The target is an unnamed Escherichia coli protein, possibly a single domain of it.

Target sequence: MTRFQDYAGWILIKRWDFLHFGLTGTSAFDPAKNDPLSRAVLGEHSLEDGIDGFLGLTWNQELTATIDRLESLDRSELRKQFSIKRLNEMEIYPGVTFSEELEGQLFASIMFDMEKLISAYRRMLRQGNHALTVIVG

Starting binder, a nanobody numbered sequentially along its chain: QVKLEESGGGLVQAGRSLRLSCAASEHLFRHYNMGWFRQAPGKERESVAVIRGFRGRTSYADSVKGRFTISRDNAKKTLYLQMNSLKPEDTAVYYCAAGRFFSREYSSWGQGTQVTVSS

The two are predicted to dock like this:
């Protein structure tokens, strides 16, 4: 008997709200409606009965488009728009406040997290798996 | 710890409406799941309506579906309960509650506000 879990891979993004903010300029708690970059981080589809936290789903056939959206981003433009002052004001989960001199460092770590997400999606595309994005505290 | 203060309760005739408010002291309000609970004399406290911080998903007790609407304003750090078509059996003390985003439990509670619905 075939179970959904046999065709899905898990993605855990530890700094998910920082990544979401770096890509979209908003918190995942208040994303712009229908923002495809928000869905690229959180999953294309929200599952109604998640575990404690949030569970998102990206079907295998959606992965190429999701990867393309992430890879098409202009990282120089994202850097210009990135602001620790705004990050602190937006209450990015879990709400840690950062010193402004860490701006370059934090942005670099967010770009690293984006690369890890793309790599995870590519692995799932190669394996024929759907992607399950797990967001916990 | 989140401090919660309910308001908007009172005496109202059946069929009428009330709007409850709950002001929160926490600047990270959007990271909390929120809910309204009620307790009538001699009964156990029951869930009325809940709203998640993340994605704003709501859930309602069967007895209030279609009549009550929970909502939140993250900018004002305020939770609301719009109560329409009130019935005498809605009479209770109503409590606002808050819990962490990843928890199923509510760790912070308001003092309660009395709602009395007369026939």
């Amino acid at each position: 008997m075939t179970r959904f879990q046999d065709y899905a891979g898990w993605i855990l993004i530890k700094r998910w709200d920082f990544l979401h903010f770096g890509l979209t300029g908003t918190s995942a708690f208040d994303p712009a409606k229908n923002d495809p970059l928000s869905r690229a981080v959180l999953g294309e589809h929200s599952l109604e009965d998640g575990i404690d936290g949030f569970l998102g789903l990206t079907w295998n056939q959606e992965l190429t488009a999701t990867i393309d959206r992430l890879e098409s981003l202009d990282r120089s433009e994202l850097r210009k728009q990135f602001s620790i002052k705004r990050l602190n004001e937006m209450e990015i989960y879990p709400g840690v406040t950062f010193s402004e001199e860490l701006e370059g460092q934090l942005f670099a770590s967010i770009m690293f997290d984006m690369e890890k997400l793309i790599s995870a999606y590519r692995r799932m595309l190669r394996q024929g798996n759907h992607a399950l994005t797990v967001i916990v505290g | 710890q989140v401090k919660l203060e309910e308001s908007g309760g009172g005496l109202v005739q059946a069929g009428r409406s009330l709007r409850l408010s709950c002001a929160a002291s926490e600047h990270l309000f959007r990271h909390y799941n929120m809910g309204w609970f009620r307790q009538a004399p001699g009964k156990e406290r029951e869930s009325v309506a809940v709203i998640r911080g993340f994605r704003g998903r709501t859930s309602y007790a069967d007895s209030v579906k279609g009549r009550f609407t929970i909502s939140r304003d993250n900018a004002k750090k305020t939770l609301y309960l719009q109560m329409n078509s009130l019935k005498p059996e809605d009479t209770a003390v109503y409590y606002c509650a808050a819990g962490r985003f990843f928890s199923r439990e509510y760790s912070s509670w308001g003092q309660g506000t009395q709602v009395t619905v007369s026939s």

All structures and binding outcomes here are predictions, with no experimental measurements behind them.

## Trial 1

Problem: The binder's Leu28, in CDR1, rests against target Glu91 and Gly95. Its Phe101, in CDR3, sits among target Trp16, Phe29, Tyr93 and Ile135. Is L28E + F101L predicted to be neutral for binding?

Solution: No, it is predicted to be highly detrimental, and no reliable complex emerges. Leucine may fill the aromatic patch poorly, or glutamate may repel target Glu91. The starting sequence remains the working design.

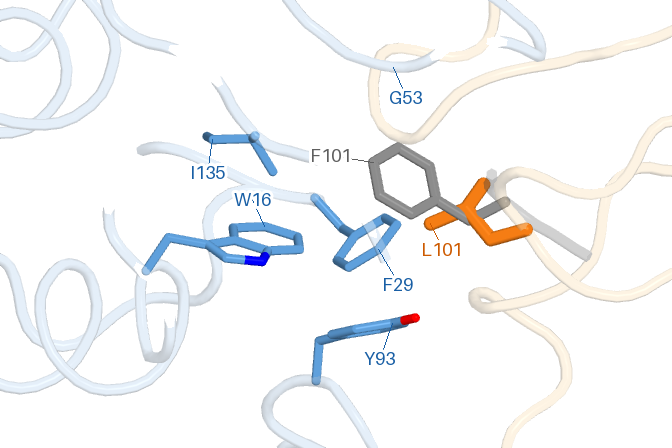
F101L beside target Trp16, Phe29, Tyr93 and Ile135, with the old side chain gray, the new one orange and target residues blue. Throughout, dashed lines are the polar contacts of just the one model drawn; a bond that most other predictions lack is treated as absent in the text.

## Trial 2

Problem: Binder Leu28 contacts target Glu91 and Gly95, while Phe102 in CDR3 lies against target Tyr93 and Gly137. How does L28Q + F102M change predicted affinity?

Solution: It probably leaves it about unchanged, and neither mutation is kept. Gln28 still touches target Gly95, and Met102 meets target Gly53 and Gly137. Neither original side chain appears essential.

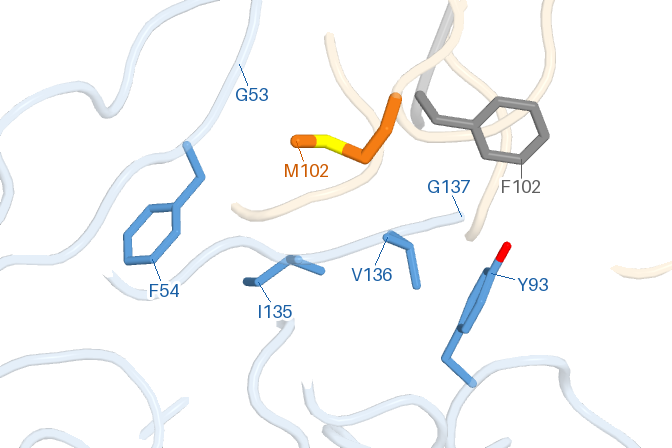
F102M with target Gly53, Tyr93 and Gly137.

## Trial 3

Problem: The binder's Phe54, in CDR2, nestles against the target's Trp16, Ala28, Phe29 and Phe54. Binder Arg104, in CDR3, forms a salt bridge with target Asp52. Does modelled binding get better or worse with F54W + R104H?

Solution: Much worse, most likely, so the pair is dropped. The binder finds no dependable position. Tryptophan may overfill the pocket, and histidine, short and mostly uncharged, is a poor partner for aspartate.

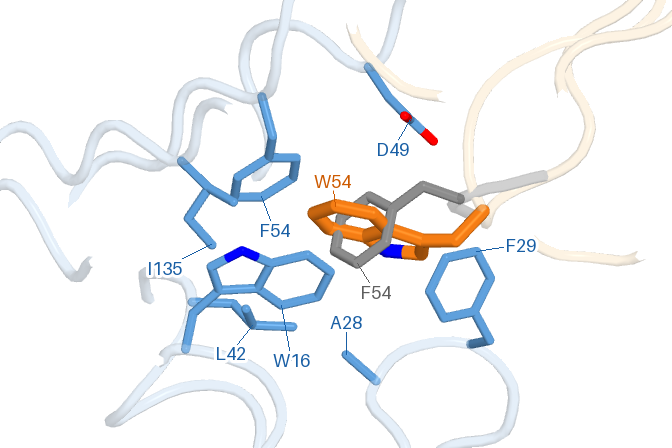
F54W with target Trp16, Ala28, Phe29 and Phe54.

## Trial 4

Problem: Binder Arg55, in CDR2, only grazes target Leu42 and Phe54, while binder Phe101 occupies the patch around target Trp16 and Tyr93. Is R55K + F101Y predicted to make the binder stickier?

Solution: No, likely far less sticky, and the working design stands. With no trustworthy structure, the cause is uncertain, though burying tyrosine's hydroxyl in a nonpolar patch could be costly.

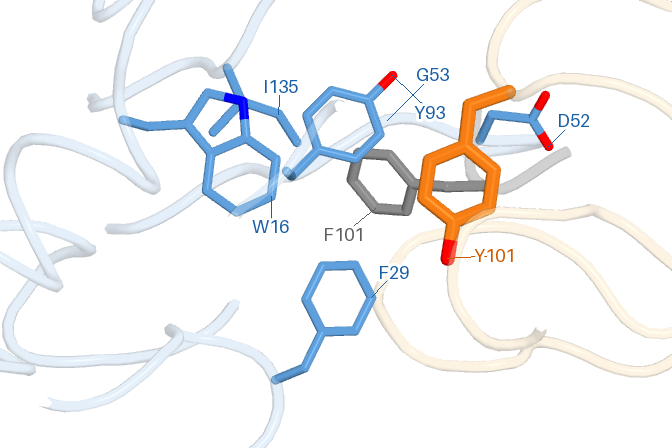
F101Y with target Trp16, Phe29, Tyr93 and Ile135.

## Trial 5

Problem: Binder His31, in CDR1, touches target Phe29, Tyr93 and Pro94 and hydrogen-bonds to the backbone of target Glu91. Binder Arg55 makes little contact. Is H31L + R55L neutral for predicted binding?

Solution: No, it is predicted to be very damaging and is discarded. No convincing binding mode remains. Leucine cannot supply histidine's hydrogen bond, although either mutation could be responsible.

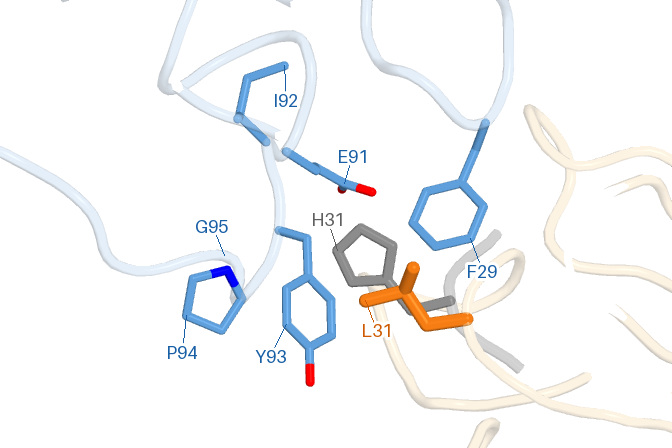
H31L with target Phe29, Glu91, Tyr93 and Pro94.

## Trial 6

Problem: Binder His31 bonds to the target backbone at Glu91, and Arg57, in CDR2, does so at Leu47. How does H31N + R57P change computed affinity?

Solution: It probably lowers it, so neither is kept. Asn31 retains target Phe29 and Tyr93, and Pro57 touches target Glu48, but both hydrogen bonds vanish. Binder Arg30 also trades its salt bridge with target Glu91 for backbone bonds. The lost polar contacts may explain the decline.

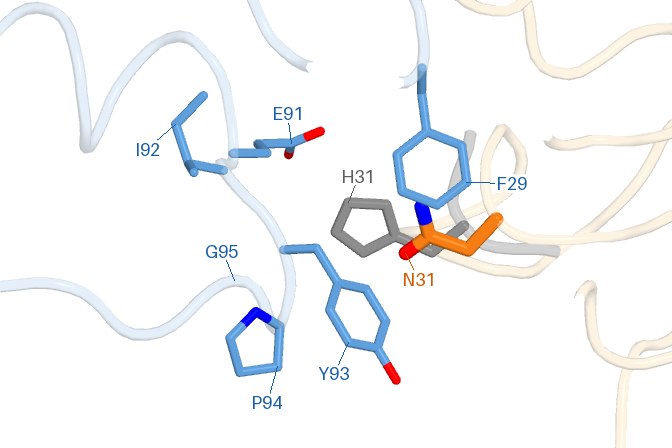
H31N with target Phe29, Glu91 and Tyr93.

## Trial 7

Problem: Binder Leu28 leans on target Glu91 and Gly95, and binder Arg55 brushes target Leu42 and Phe54. Is predicted binding better or worse with L28M + R55I?

Solution: Far worse, most likely, with no reliable placement, and the pair is dropped. Such light contacts do not explain this. Since glutamine is tolerated at position 28, suspicion falls on branched isoleucine straining CDR2.

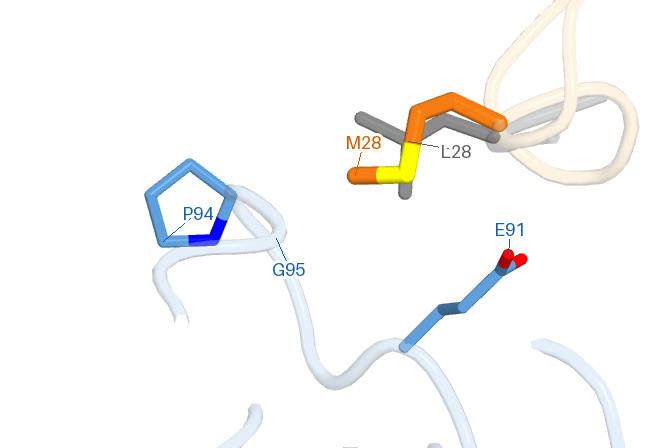
L28M with target Glu91, Pro94 and Gly95.

## Trial 8

Problem: Binder Leu28 contacts target Glu91 and Gly95, and the binder's Gly53, in CDR2, just reaches target Phe29. Is L28A + G53L expected to make the binder stickier?

Solution: No, likely less sticky, so the working design stays. Ala28 makes only faint contact, and Leu53 presses on target Phe29. Binder Arg57 gains a salt bridge with target Asp49, but binder Arg30 loses one with target Asp30. A side chain at position 53 may nudge the loops out of place.

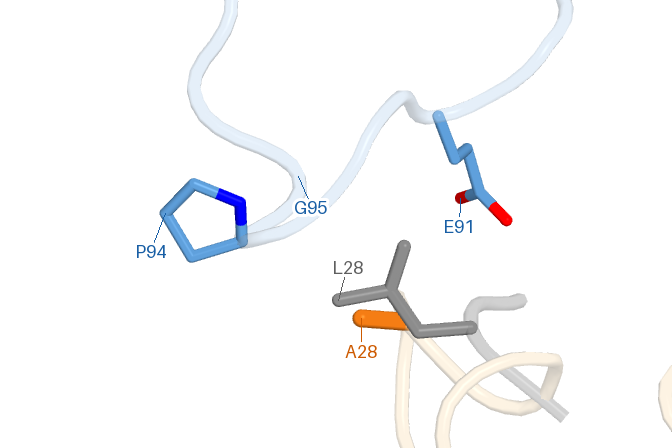
L28A with target Glu91, Pro94 and Gly95.

## Trial 9

Problem: Binder Arg57 hydrogen-bonds to the backbone of target Leu47, and binder Phe102 contacts target Tyr93 and Gly137. Is R57W + F102Y predicted to be neutral for binding?

Solution: No, it is predicted to be beneficial, and both mutations enter the working design. Trp57 spreads over target Ser46, Glu48 and Gly53, while Tyr102 meets target Phe54 and Gly137. The broad indole ring plausibly buries more surface, though the credit cannot be divided.

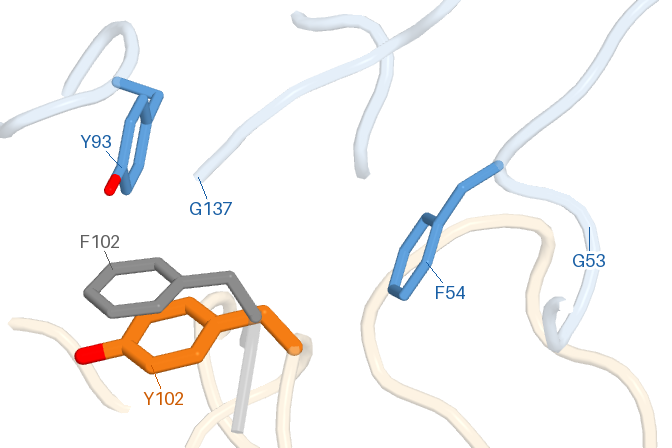
F102Y with target Gly53, Phe54, Tyr93 and Gly137.

## Trial 10

Problem: Binder Phe54 fills the pocket lined by target Trp16, Phe29, Leu42, Phe54 and Ile135. Binder Arg55 now bonds to the backbone of target Leu42 and Gly53. How does F54I + R55G change predicted affinity?

Solution: It probably raises it, and both are carried forward. The binder shifts, loosening CDR1's hold on target Glu91. Ile54 keeps the pocket, Gly55 forms a backbone-to-backbone hydrogen bond with target Ala28, and binder Trp57 gains target His45 and Phe54 on the strands. Smaller residues may let CDR2 settle closer.

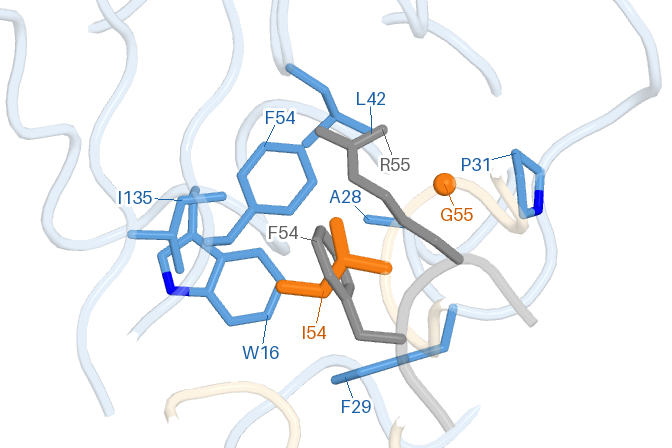
F54I + R55G with target Trp16, Ala28, Phe29, Leu42 and Phe54.

## Trial 11

Problem: Binder Gly53 lightly touches target Ala28 and Phe29. Binder Trp57 covers target Leu42, Gly43, His45, Ser46 and Phe54. Does modelled binding get better or worse with G53A + W57R?

Solution: Worse, most likely, so neither is adopted. Ala53 contacts target Phe29, but Arg57 scarcely reaches target Leu47. Losing tryptophan's broad footprint is the likeliest cause, though alanine may contribute.

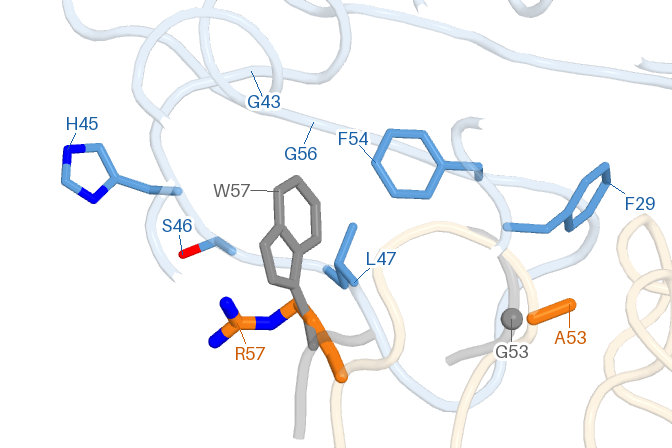
G53A + W57R with target Phe29, His45, Ser46, Leu47 and Phe54.

## Trial 12

Problem: Binder Arg52, in CDR2, hydrogen-bonds to the backbone of target Leu47, and binder Ile54 sits in the hydrophobic pocket. Is R52N + I54Y predicted to make the binder stickier?

Solution: No, likely much less sticky, and the pair is dropped. Asn52 makes no lasting contact. Tyr54 touches the same pocket residues, but the binder shifts, regaining contacts with target Glu91 while losing Gly55's backbone bond and part of Trp57's footprint. The larger ring may prop CDR2 away.

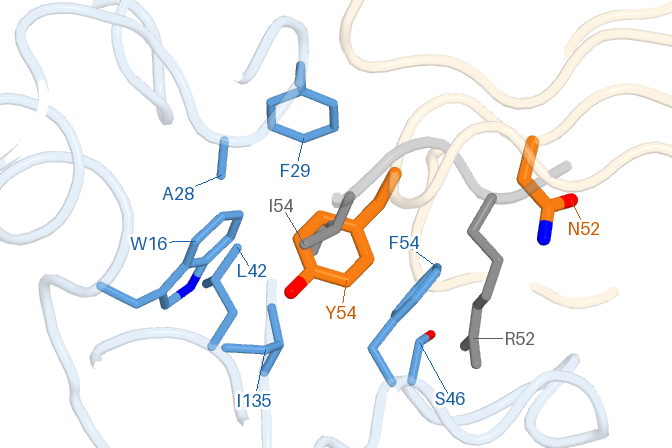
R52N + I54Y with target Trp16, Phe29, Leu42, Phe54 and Ile135.

## Trial 13

Problem: Binder His31 rests on target Phe29 and Tyr93, and binder Gly55 pairs with the backbone of target Ala28. Is H31F + G55W neutral for predicted binding?

Solution: No, it is predicted to be strongly detrimental, so the working design holds. Phe31 adds contact with target Pro94, and Trp55 meets target Leu42 and Phe54. However, the Ala28 bond disappears and binder Ile54 loses target Leu42, suggesting that tryptophan crowds the loop.

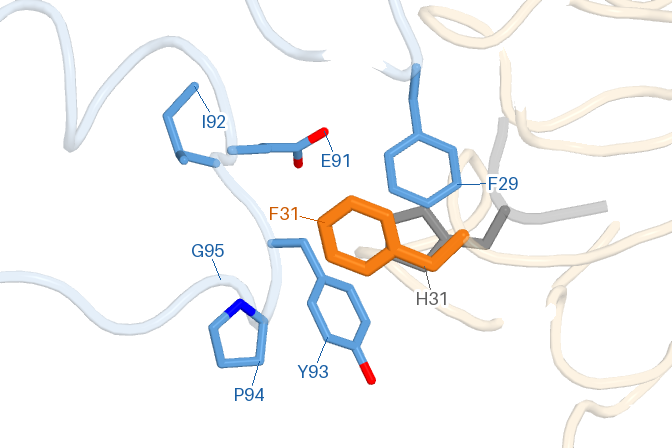
H31F with target Phe29, Tyr93 and Pro94.

## Trial 14

Problem: Binder Arg30, in CDR1, touches target Phe29 and forms a salt bridge with target Asp30. Binder Phe101 contacts target Trp16, Phe29, Tyr93 and Gly137. How does R30P + F101M change computed affinity?

Solution: It probably lowers it, and neither is retained. Pro30 keeps only target Phe29, while Met101 loses target Trp16 and Gly137. The missing charge and the missing ring could both matter.

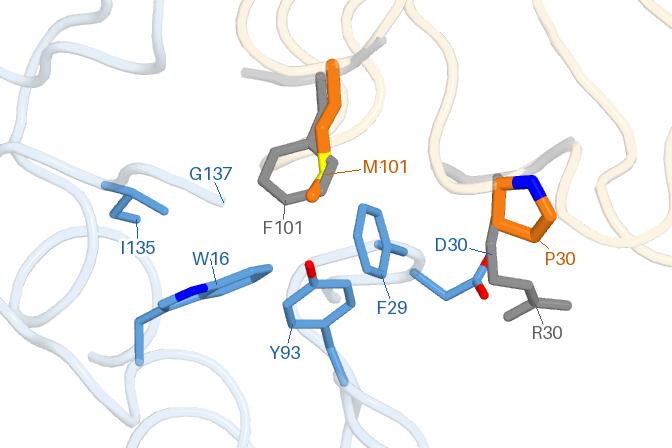
R30P + F101M with target Trp16, Phe29, Asp30 and Tyr93.

## Trial 15

Problem: Binder His31 contacts target Phe29 and Tyr93, while binder Arg104 lies along target Ile51 and Asp52. Is predicted binding better or worse with H31R + R104K?

Solution: Better, most likely, and both join the working design. Arg31 keeps the aromatic contacts and restores the hydrogen bond to target Glu91's backbone. Lys104 extends its contact to target Gly50 and bonds to target Asp52 through a backbone hydrogen bond. Long, positive side chains seem to suit these acidic loops, though neither mutation is tested alone.

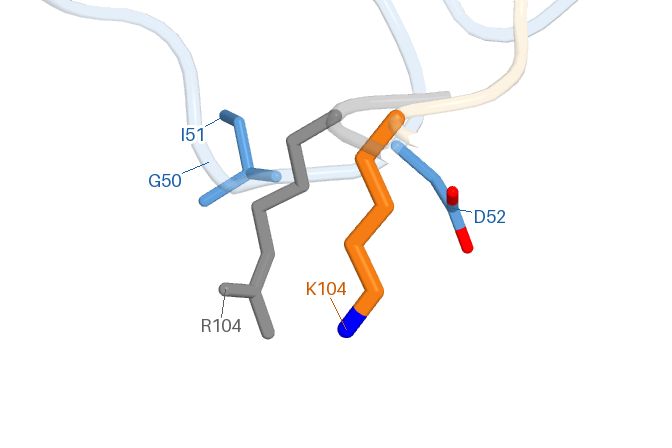
R104K with target Gly50, Ile51 and Asp52.

## Trial 16

Problem: Binder Arg30 pairs with target Asp30 and bonds to the backbone of target Met90. Binder Tyr102 touches target Gly137 and shares a backbone hydrogen bond with target Gly53. Is R30Y + Y102F expected to make the binder stickier?

Solution: No, likely less sticky, so both are dropped. Phe102 preserves the contacts. Tyr30 bonds to target Glu91 but gives up the salt bridge, and the binder's framework Asn74 loses its bonds to target Phe29 and Asp30. This points tentatively to position 30.

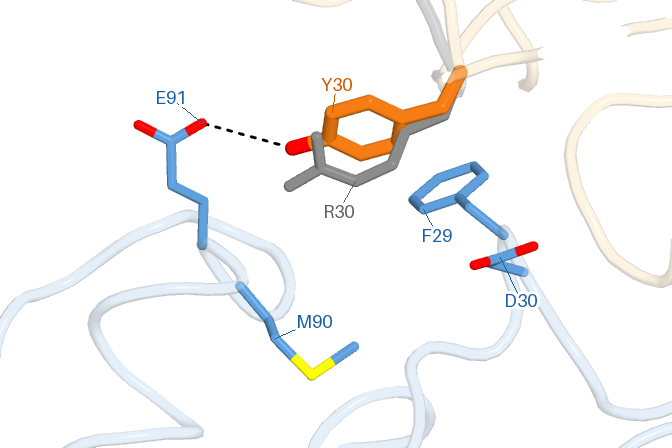
R30Y with target Phe29, Asp30, Met90 and Glu91.

## Trial 17

Problem: Binder Leu28 now only skims target Glu91, and Ser103, in CDR3, hardly meets target Asp52 and Gly53. Is L28D + S103Y predicted to be neutral for binding?

Solution: Yes, roughly neutral in the prediction, and neither is kept. Asp28 puts a like charge near target Glu91, and Tyr103 remains marginal. Both positions appear too peripheral to matter much here.

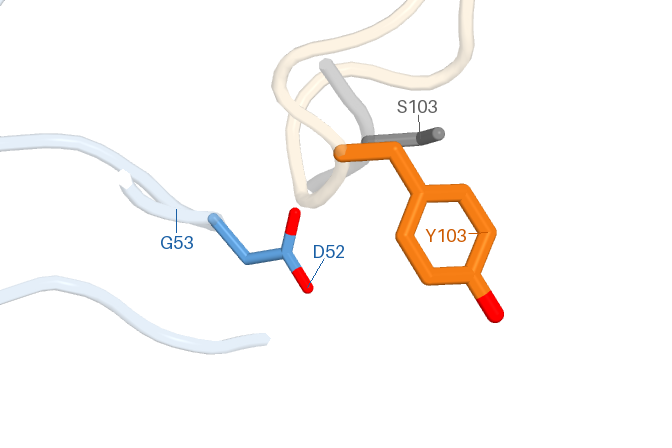
S103Y with target Asp52 and Gly53.

## What the target wants

The best design comes from trial 15 and carries H31R + F54I + R55G + R57W + F102Y + R104K. It has a confidently modelled interface and is predicted to bind far better than the start.

Final sequence: QVKLEESGGGLVQAGRSLRLSCAASEHLFRRYNMGWFRQAPGKERESVAVIRGIGGWTSYADSVKGRFTISRDNAKKTLYLQMNSLKPEDTAVYYCAAGRFYSKEYSSWGQGTQVTVSS

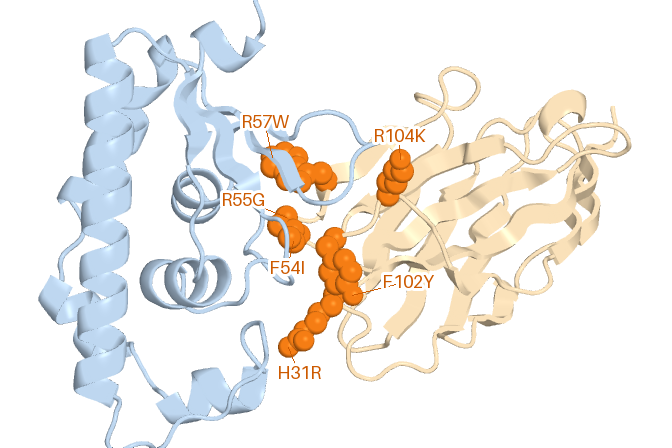
The final complex, with the target pale blue, the binder pale orange and side chains that differ from the start as orange spheres.

The predictions favor a hydrophobic core of binder Ile54 and Phe101 against target Trp16 and Phe29, with binder Trp57 covering target His45, Ser46 and Phe54. Glycine at binder position 55 appears to allow close backbone pairing with target Ala28, and binder Tyr102 pairs similarly with target Gly53.

Around this core they favor positive, hydrogen-bonding side chains: binder Arg30, Arg31, Arg52 and Lys104 face target Asp30, the Glu91 backbone, Asp49 and Asp52, respectively. Binder positions 28 and 103 appear more forgiving.

Because the mutations come in pairs, individual verdicts are inferences. The predictions nonetheless argue against tryptophan or tyrosine at binder position 54, bulk at 53 or 55, nonpolar residues at 31, replacing Phe101, and removing the positive charge at 30, 52 or 104.